# Refining a helical minibinder against a phosphopantetheine-binding protein

The surface this binder covers is a stretch of helix and neighboring loops, with exposed hydrophobic side chains bordered by acidic ones. It belongs to a phosphopantetheine-binding protein from Micromonosporaceae, and the sequence used may represent a single domain.

Target sequence: MIIESPVDTPSVPWHPRYEQVLREHLPDAAATLRGSDSLFDLGLDSFDMVELLVALEAAFGVIFPDETLTADTFATVGSLWAALAELLPTPPDGLADNSPPRADDRSGGR

The starting binder has three helices and 63 residues: MKKRRRKRRKKRFKKIIKNPKRLRKYLKKYKAILSNIKDDIPPDEVEELKEFIEELKEAAAKQ

The two are predicted to dock like this:
């Protein structure tokens, strides 16, 4: 796999494991994936979508509710990641908290 | 290649029907995809999905 994208990483908001699993289901994986890349344009067909869903569920220990299986969810690499991330048990919400370990002089008014 | 896709579909089918829980999970997901996204899928792929779902339903009825 090529690494040499113009930006070597900061553009990818997803867990590396997500990308690994996704690439296992893409017929001709591009060297660099971007959150705006259309999954259909990357060659993911509807059968692959279901296999990918099951693989992601197994890899991350989650279950996609049926109502999340929409065209918006499968529009891009980024949108599918966002749907998966909402299901992850780690911070249901407070990722903002792990920006500089709240070494701010106050992390929200005591 | 079409022949390669059919071969993969056959392998998928066999794996799915071996386990009743897996069969129910996949059937539910295939139905949801067809129902929710069919307008964004090429028409001949929609027909392939419908066919596959019917095959899964028949296998489930034999469970």
């Amino acid at each position: 796999m090529i690494i040499e994208s113009p930006v070597d990483t900061p553009s990818v908001p997803w867990h590396p494991r997500y990308e690994q699993v996704l690439r296992e289901h893409l017929p001709d994986a591009a060297a660099t994936l971007r959150g705006s890349d259309s999954l259909f344009d990357l060659g993911l067909d509807s059968f692959d979508m279901v296999e990918l869903l099951v693989a992601l569920e197994a890899a991350f220990g989650v279950i996609f509710p049926d109502e999340t299986l929409t065209a918006d969810t499968f529009a891009t690499v980024g949108s599918l990641w966002a749907a998966l991330a909402e299901l992850l048990p780690t911070p249901p919400d407070g990722l903002a908290d792990n920006s500089p370990p709240r070494a701010d002089d106050r992390s929200g008014g005591r | 290649m079409k022949k390669r896709r059919r071969k993969r579909r056959k392998k998928r089918f066999k794996k799915i029907i071996k386990n009743p829980k897996r069969l129910r999970k996949y059937l539910k997901k295939y139905k949801a995809i067809l129902s929710n996204i069919k307008d964004d899928i090429p028409p001949d792929e929609v027909e392939e999905l419908k066919e596959f779902i019917e095959e899964l339903k028949e296998a489930a009825a034999k469970q």

All structures here are modelled, and every verdict on whether a swap helps, harms or leaves binding alone comes from computation rather than measurement. Each candidate is built on the current lead, initially the starting binder, and compared with it. Swaps always refer to binder residues.

## The second helix and the acidic rim

The candidate p.Lys28Arg/p.Lys29Arg scores level with the current lead and is not kept. Both arginines form salt bridges with target Asp66. Arg29 also preserves the lysine's bridge to target Glu57 and hydrogen-bonds to the backbone of target Phe64, but leaves target Val54. Extra polar contacts bring no net gain, perhaps because water competes for these groups.

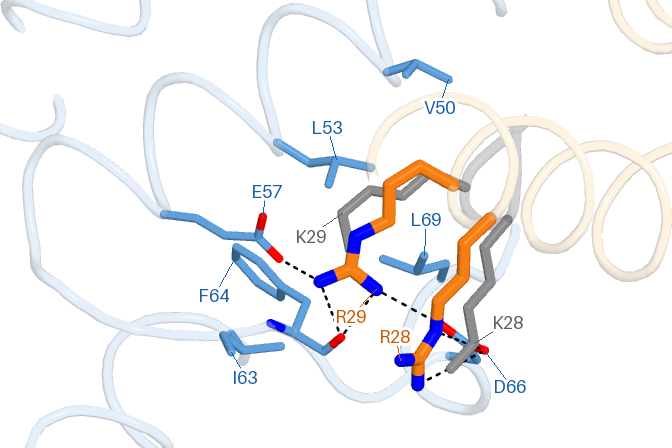
The p.Lys28Arg/p.Lys29Arg swaps near target Glu57, Phe64 and Asp66, with old side chains in gray, new ones in orange and target residues in blue. Only one of the repeated predictions is pictured each time, with dashes for its possible hydrogen bonds; the text counts only contacts that most of the models share.

With p.Tyr26Met/p.Tyr30Leu, the predicted effect is strongly negative. Met26 still lies against target Val50 and Val54 but lacks the hydroxyl that bonded to target Glu51. Leu30 keeps target Val50 and loses Phe47. Hydrophobicity alone seems a poor substitute for what these tyrosines offer, though either swap could dominate.

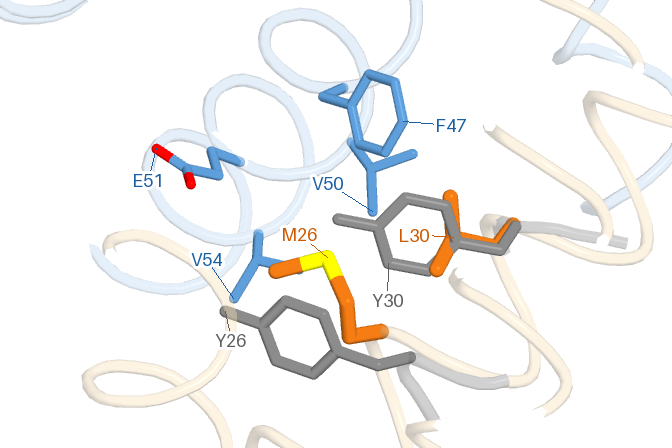
The p.Tyr26Met/p.Tyr30Leu swaps beside target Phe47, Val50, Glu51 and Val54.

The combination p.Lys28Arg/p.Lys29Arg/p.Asp39Gly/p.Glu48Met is inferior by the score. The arginines form the same salt bridges as before, when they were neutral, so suspicion falls on the other swaps. Binder position 39 has no lasting contact either way, and Met48 touches target Phe47 as the glutamate did. A more flexible loop might be the cost, but the contacts do not settle it.

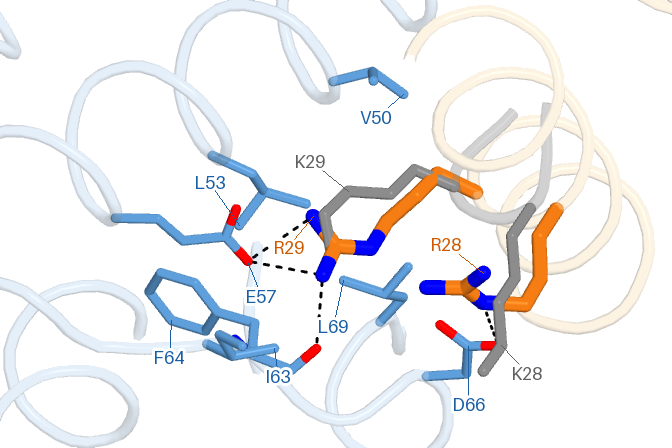
The p.Lys28Arg/p.Lys29Arg swaps with target Val50, Leu53, Glu57 and Asp66.

## Around target Ser46 and Leu69

Introducing p.Asn36Asp/p.Leu49Gln is computed to be highly unfavorable. The binder's Asn36 hydrogen-bonded to the backbone of target Leu69, whereas aspartate, which has no side-chain donor, simply rests against target Thr70. Gln49 gains a hydrogen bond to target Ser46 but puts a polar amide against target Phe47. Both swaps plausibly bring polar groups where shedding water is costly.

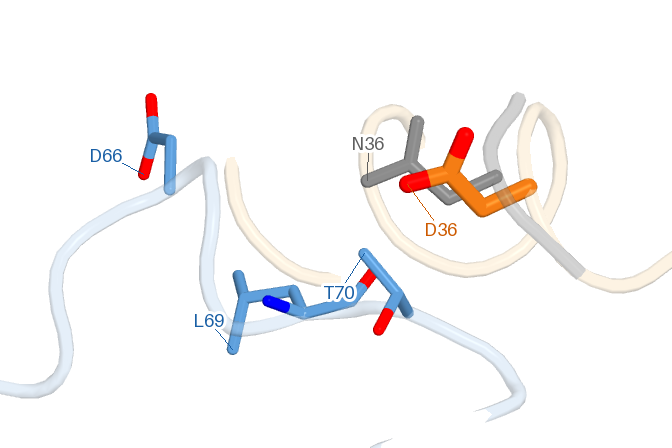
The p.Asn36Asp swap near target Asp66, Leu69 and Thr70.

The pair p.Leu49Ala/p.Phe52Tyr scores below the current lead. Leucine covered target Ser46 and Phe47, while the short alanine only grazes Phe47. Tyr52 retains the phenylalanine's contact with that same ring, so lost coverage at binder position 49 is the likelier explanation.

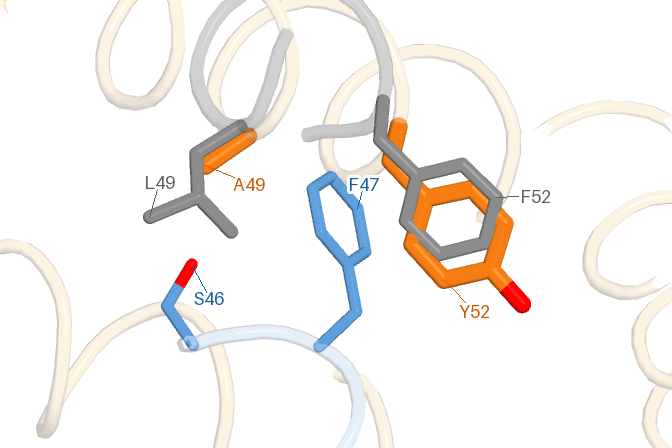
The p.Leu49Ala/p.Phe52Tyr swaps beside target Ser46 and Phe47.

## Along the second helix, from target Glu57 to Phe74

A candidate carrying p.Lys25Arg/p.Lys29Gln is expected to be a weaker binder. Arg25 gains a salt bridge to target Glu57, but Gln29 reduces its own bridge to a hydrogen bond and trades target Leu53 and Val54 for Val50. Moving the positive charge one helical turn apparently does not replace the lysine at position 29.

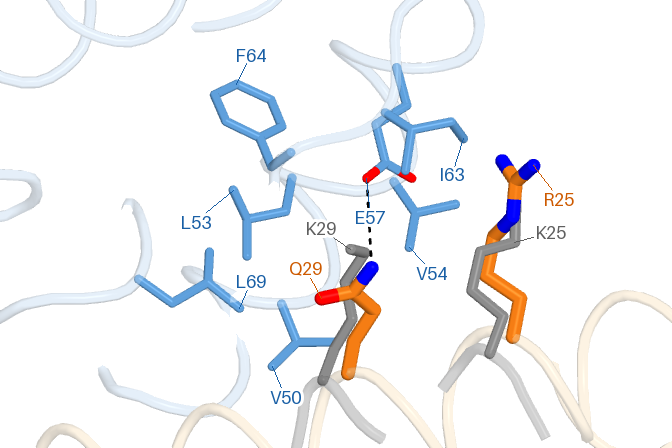
The p.Lys25Arg/p.Lys29Gln swaps near target Val50, Leu53, Val54 and Glu57.

The candidate p.Ile33Phe/p.Ile37Met is far superior by the score and becomes the current lead. Ile33 reached only target Phe74, while the phenylalanine ring spreads across target Ser46, Met49, Val50 and Phe74. Met37 keeps the isoleucine's partners, target Thr70, Ala71 and Phe74, and binder Lys25 now bridges to target Glu57. Fuller burial of the hydrophobic patch probably explains the gain, although neither swap is tested alone.

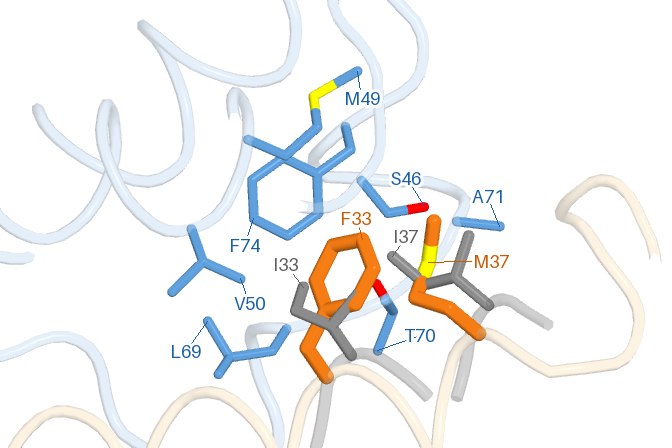
The p.Ile33Phe/p.Ile37Met swaps against target Met49, Val50, Thr70, Ala71 and Phe74.

## The outer helices and the interface margins

For p.Arg12Ser/p.Leu49Arg, the predicted effect is large and negative. Arg12 lay against target Phe47 and formed salt bridges with target Asp48 and Glu51, whereas serine manages only a hydrogen bond to Glu51. Arg49 bonds to target Ser46 but brings a charge beside Phe47. The candidate appears to remove a well-paired charge and introduce a poorly paired one.

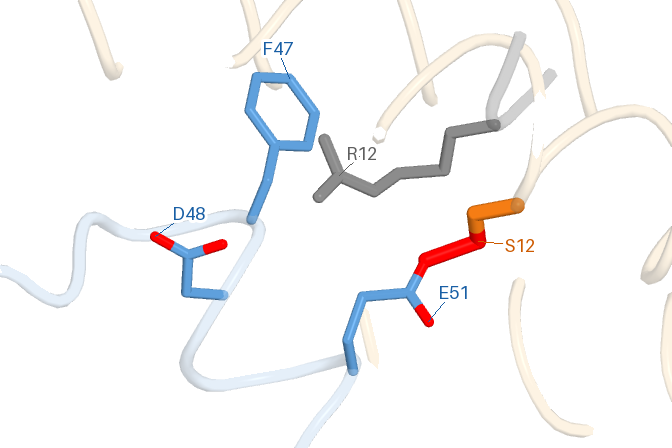
The p.Arg12Ser swap facing target Phe47, Asp48 and Glu51.

The swaps p.Lys25Tyr/p.Asp40His leave the score essentially unchanged, and the current lead stays. Tyr25 replaces a salt bridge to target Glu57 with a hydrogen bond, while His40 touches target Ala71 as the aspartate did. Binder Lys28 and Lys29 gain bridges to target Asp66, which may offset the lost one.

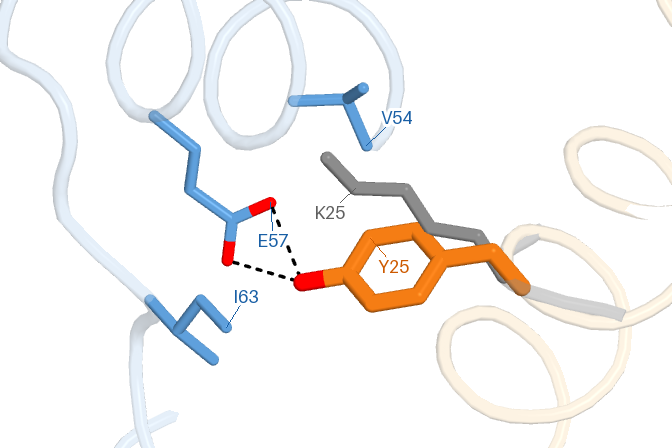
The p.Lys25Tyr swap near target Val54, Glu57 and Ile63.

Together, p.Arg5Gln/p.Asn36Gln/p.Glu48Arg/p.Phe52Thr are computed to be unfavorable. In the current lead, Asn36 hydrogen-bonds to the backbone of target Asp66 and Leu69. The longer glutamine touches these residues without bonding, suggesting that reach matters. Gln5 remains peripheral. Arg48 and Thr52 still meet target Phe47, but binder Arg12 loses it, so several causes are possible.

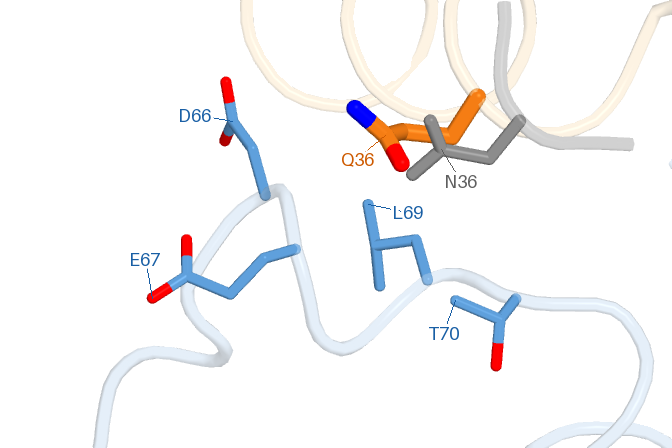
The p.Asn36Gln swap beside target Asp66, Glu67, Leu69 and Thr70.

The candidate p.Arg9Gln/p.Ile41Val is computed to be neutral and is not adopted. Gln9 touches target Phe47 just as arginine did, suggesting that this contact needs no charge. The smaller Val41 leaves target Phe40 and only brushes target Ser46, at no evident net cost.

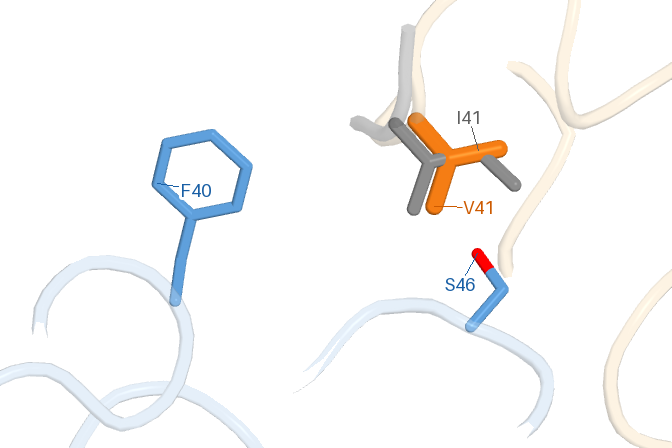
The p.Ile41Val swap near target Phe40 and Ser46.

With p.Ile16Ala/p.Glu48Val, the design scores below the current lead. Ala16 gives up a marginal contact with target Glu51, and Val48 still meets target Phe47. The salt bridge to Glu51 passes from binder Arg12 to Lys15. These modest changes explain little; a smaller core residue or valine's low helix propensity may unsettle the binder itself.

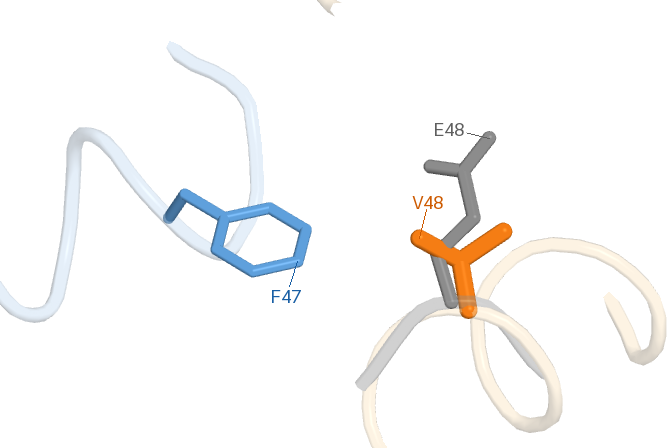
The p.Glu48Val swap beside target Phe47.

## The central face and its polar border

The set p.Tyr30Trp/p.Phe33Ile/p.Glu45Arg/p.Leu49Gln is expected to be a much weaker binder. Despite its size, Trp30 loses target Phe47. Ile33 finds other hydrophobic partners but leaves target Ser46 and Phe74. Arg45 forfeits the glutamate's hydrogen bonds to the side chain and backbone of target Ser46, and Gln49 retains only Phe47. The loss cannot be assigned to any single swap.

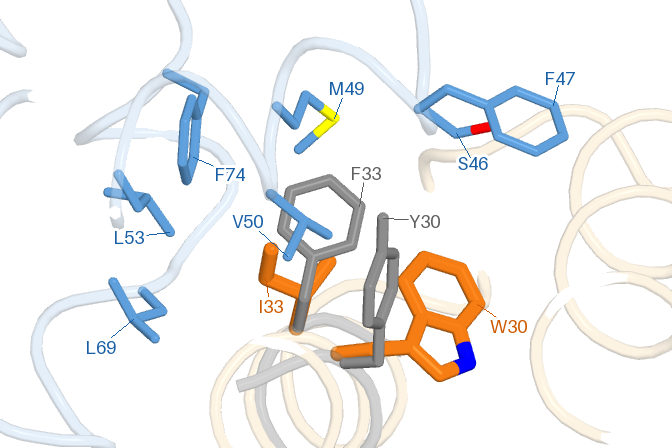
The p.Tyr30Trp/p.Phe33Ile swaps among target Phe47, Met49, Val50 and Phe74.

The candidate p.Lys25Arg/p.Tyr26His/p.Lys29Trp/p.Ala32Phe is markedly inferior by the score. Arg25 keeps the bridge to target Glu57, and His26 keeps the bond to target Glu51 while losing Val50. Trp29 surrenders the lysine's salt bridge and its bond to the backbone of target Phe64. Both Trp29 and Phe32 reach target Leu69, and binder Asn36 loses its backbone bonds, so the large rings may be crowding it out.

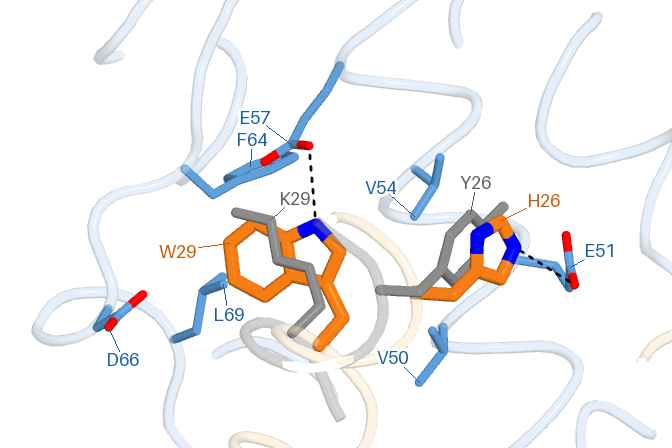
The p.Tyr26His/p.Lys29Trp swaps near target Val50, Glu51, Glu57, Phe64 and Leu69.

The outcome for p.Arg9Lys/p.Tyr26Phe/p.Asn36Ser/p.Glu45Arg is a score far below the current lead. The complex cannot be modelled reliably, so its new contacts are unknown. Lys9 is a conservative change, but the other swaps remove groups that hydrogen-bonded to target Glu51, Asp66, Leu69 and Ser46. Those bonds may jointly help position the binder.

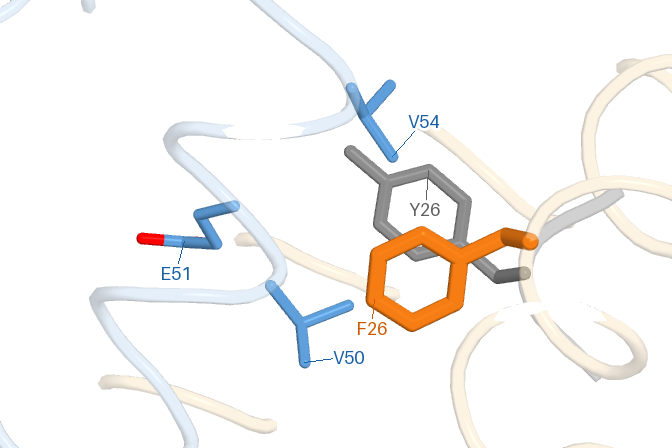
The p.Tyr26Phe swap with target Val50, Glu51 and Val54.

The predicted effect of p.Arg8Asn/p.Phe33Tyr/p.Met37Ile/p.Glu45Asn is negative. Tyr33 preserves the ring's contacts and adds a hydrogen bond to target Ser46. However, Asn8 loses a salt bridge to target Asp48, Ile37 keeps only target Ala71, and Asn45 no longer engages the target. These losses seem to outweigh anything the hydroxyl offers.

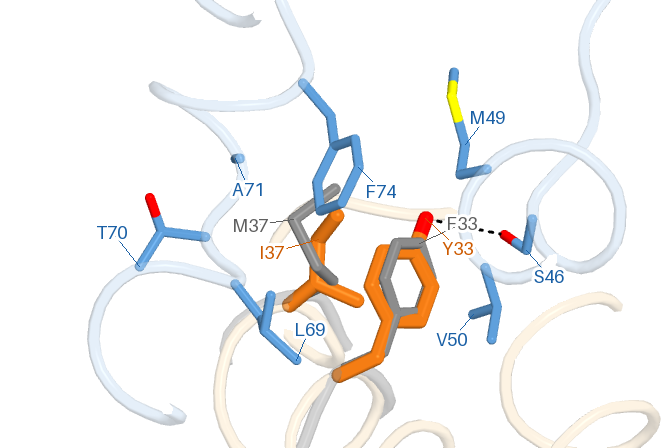
The p.Phe33Tyr/p.Met37Ile swaps against target Ser46, Met49, Ala71 and Phe74.

Combining p.Arg9Gln/p.Lys29Tyr/p.Tyr30Val/p.Leu49Lys is computed to be very unfavorable. Gln9 keeps its contact and was tolerated earlier. Tyr29 hydrogen-bonds to target Glu57 and the Phe64 backbone but cannot form a salt bridge. Val30 loses target Phe47, and Lys49 bonds to target Ser46 while placing a charge beside that ring. Poorer hydrophobic cover for Phe47 is a plausible contributor.

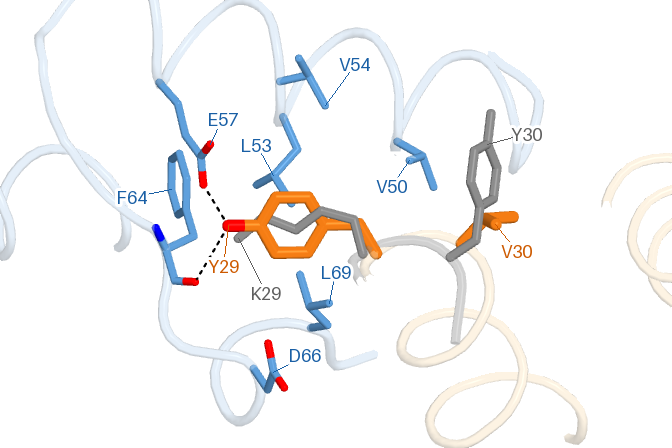
The p.Lys29Tyr/p.Tyr30Val swaps near target Val50, Leu53, Glu57 and Phe64.

The candidate p.Arg5Gly/p.Phe33Tyr/p.Asn36Tyr/p.Leu49Met is inferior by the score. Tyr33 and Met49 preserve their predecessors' contacts, and Gly5 loses only a glancing one. Tyr36 lies along target Asp66, Glu67 and Leu69 without the asparagine's backbone bonds, while binder Lys25 loses its bridge to target Glu57. These polar losses may be responsible, as may glycine's tendency to loosen a helix.

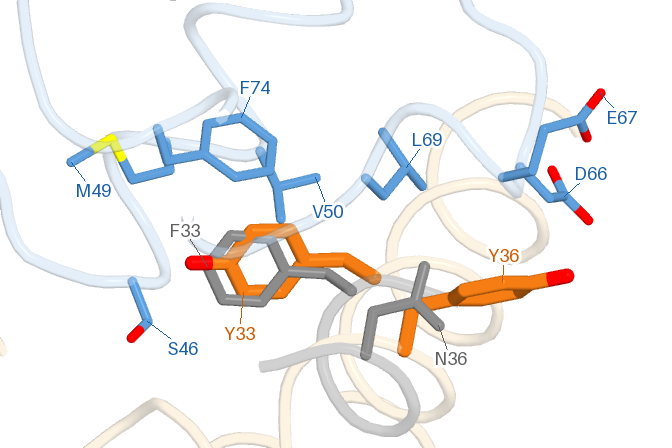
The p.Phe33Tyr/p.Asn36Tyr swaps among target Met49, Asp66, Leu69 and Phe74.

The combination p.Arg9Asn/p.Lys25Tyr/p.Lys29Arg/p.Leu49Met scores above the current lead and replaces it. Arg29 bridges target Glu57 and Asp66, touches Leu53 and Val54, and keeps the bond to the Phe64 backbone. Tyr25 rests on target Val54 and hydrogen-bonds to Glu57. Asn9 and Met49 retain their contacts, and binder Arg5 joins them at target Phe47, though Asn36 loses its bond to the target Leu69 backbone. Tyr25, Arg29 and Met49 have each appeared without a gain, so the benefit may depend on the combination.

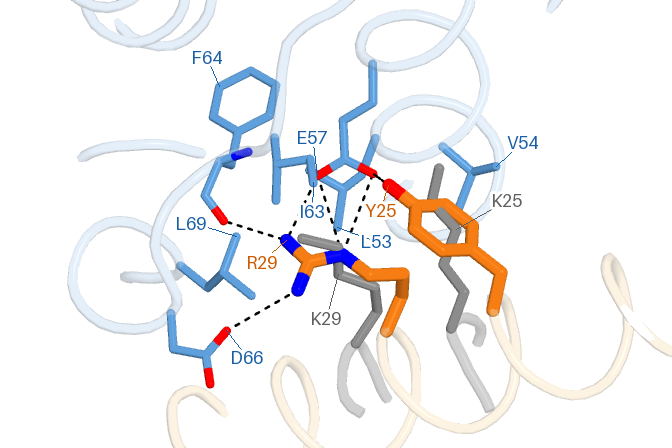
The p.Lys25Tyr/p.Lys29Arg swaps beside target Val54, Glu57, Phe64 and Asp66.

## The interface as a whole

This candidate is the best overall. It carries p.Arg9Asn/p.Lys25Tyr/p.Lys29Arg/p.Ile33Phe/p.Ile37Met/p.Leu49Met, has a confidently modelled interface and is predicted to bind far better than the starting design.

Its sequence is: MKKRRRKRNKKRFKKIIKNPKRLRYYLKRYKAFLSNMKDDIPPDEVEEMKEFIEELKEAAAKQ

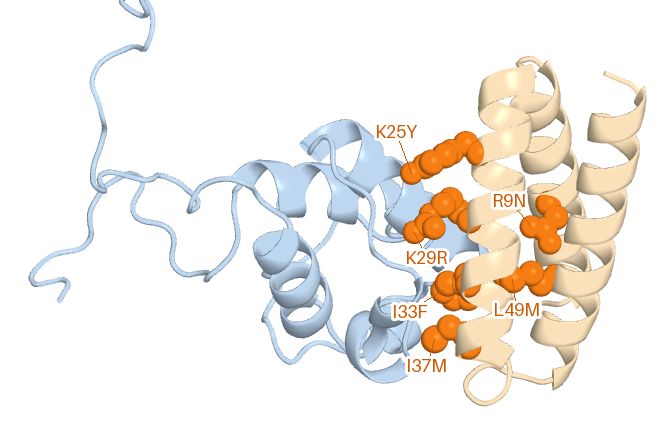
The final complex, with the target in pale blue, the binder in pale orange and side chains that differ from the start as orange spheres.

Because swaps always came in groups, preferences at individual positions remain inferences. The predictions favor thorough coverage of the target's hydrophobic center. On the binder, that means phenylalanine at 33 over target Met49, Val50 and Phe74, methionine at 37 along target Leu69 to Phe74, and tyrosine at 30 spanning target Phe47 and Val50. Binder position 49 suits leucine or methionine, with Phe52 helping to enclose target Phe47.

Around this center, the predictions favor well-placed polar groups. Binder Arg8 and Arg12 pair with target Asp48, and Arg12 and Tyr26 engage target Glu51. Position 29 suits a long, positively charged side chain facing target Glu57 and Asp66. Binder Asn36 bonds to the target backbone at Asp66, and binder Glu45 holds target Ser46 despite the nearby negative charge of target Asp45. Binder positions 9, 25, 40 and 41 appear more forgiving.

The predictions argue against polar, charged or very small residues at binder position 49, uncharged residues at 29, and replacing Tyr26, Tyr30, Asn36 or Glu45. Every candidate that replaces binder Glu48 also scores lower, for no clear reason. Above all, they discourage gaining a hydrogen bond at the expense of hydrophobic cover for target Phe47.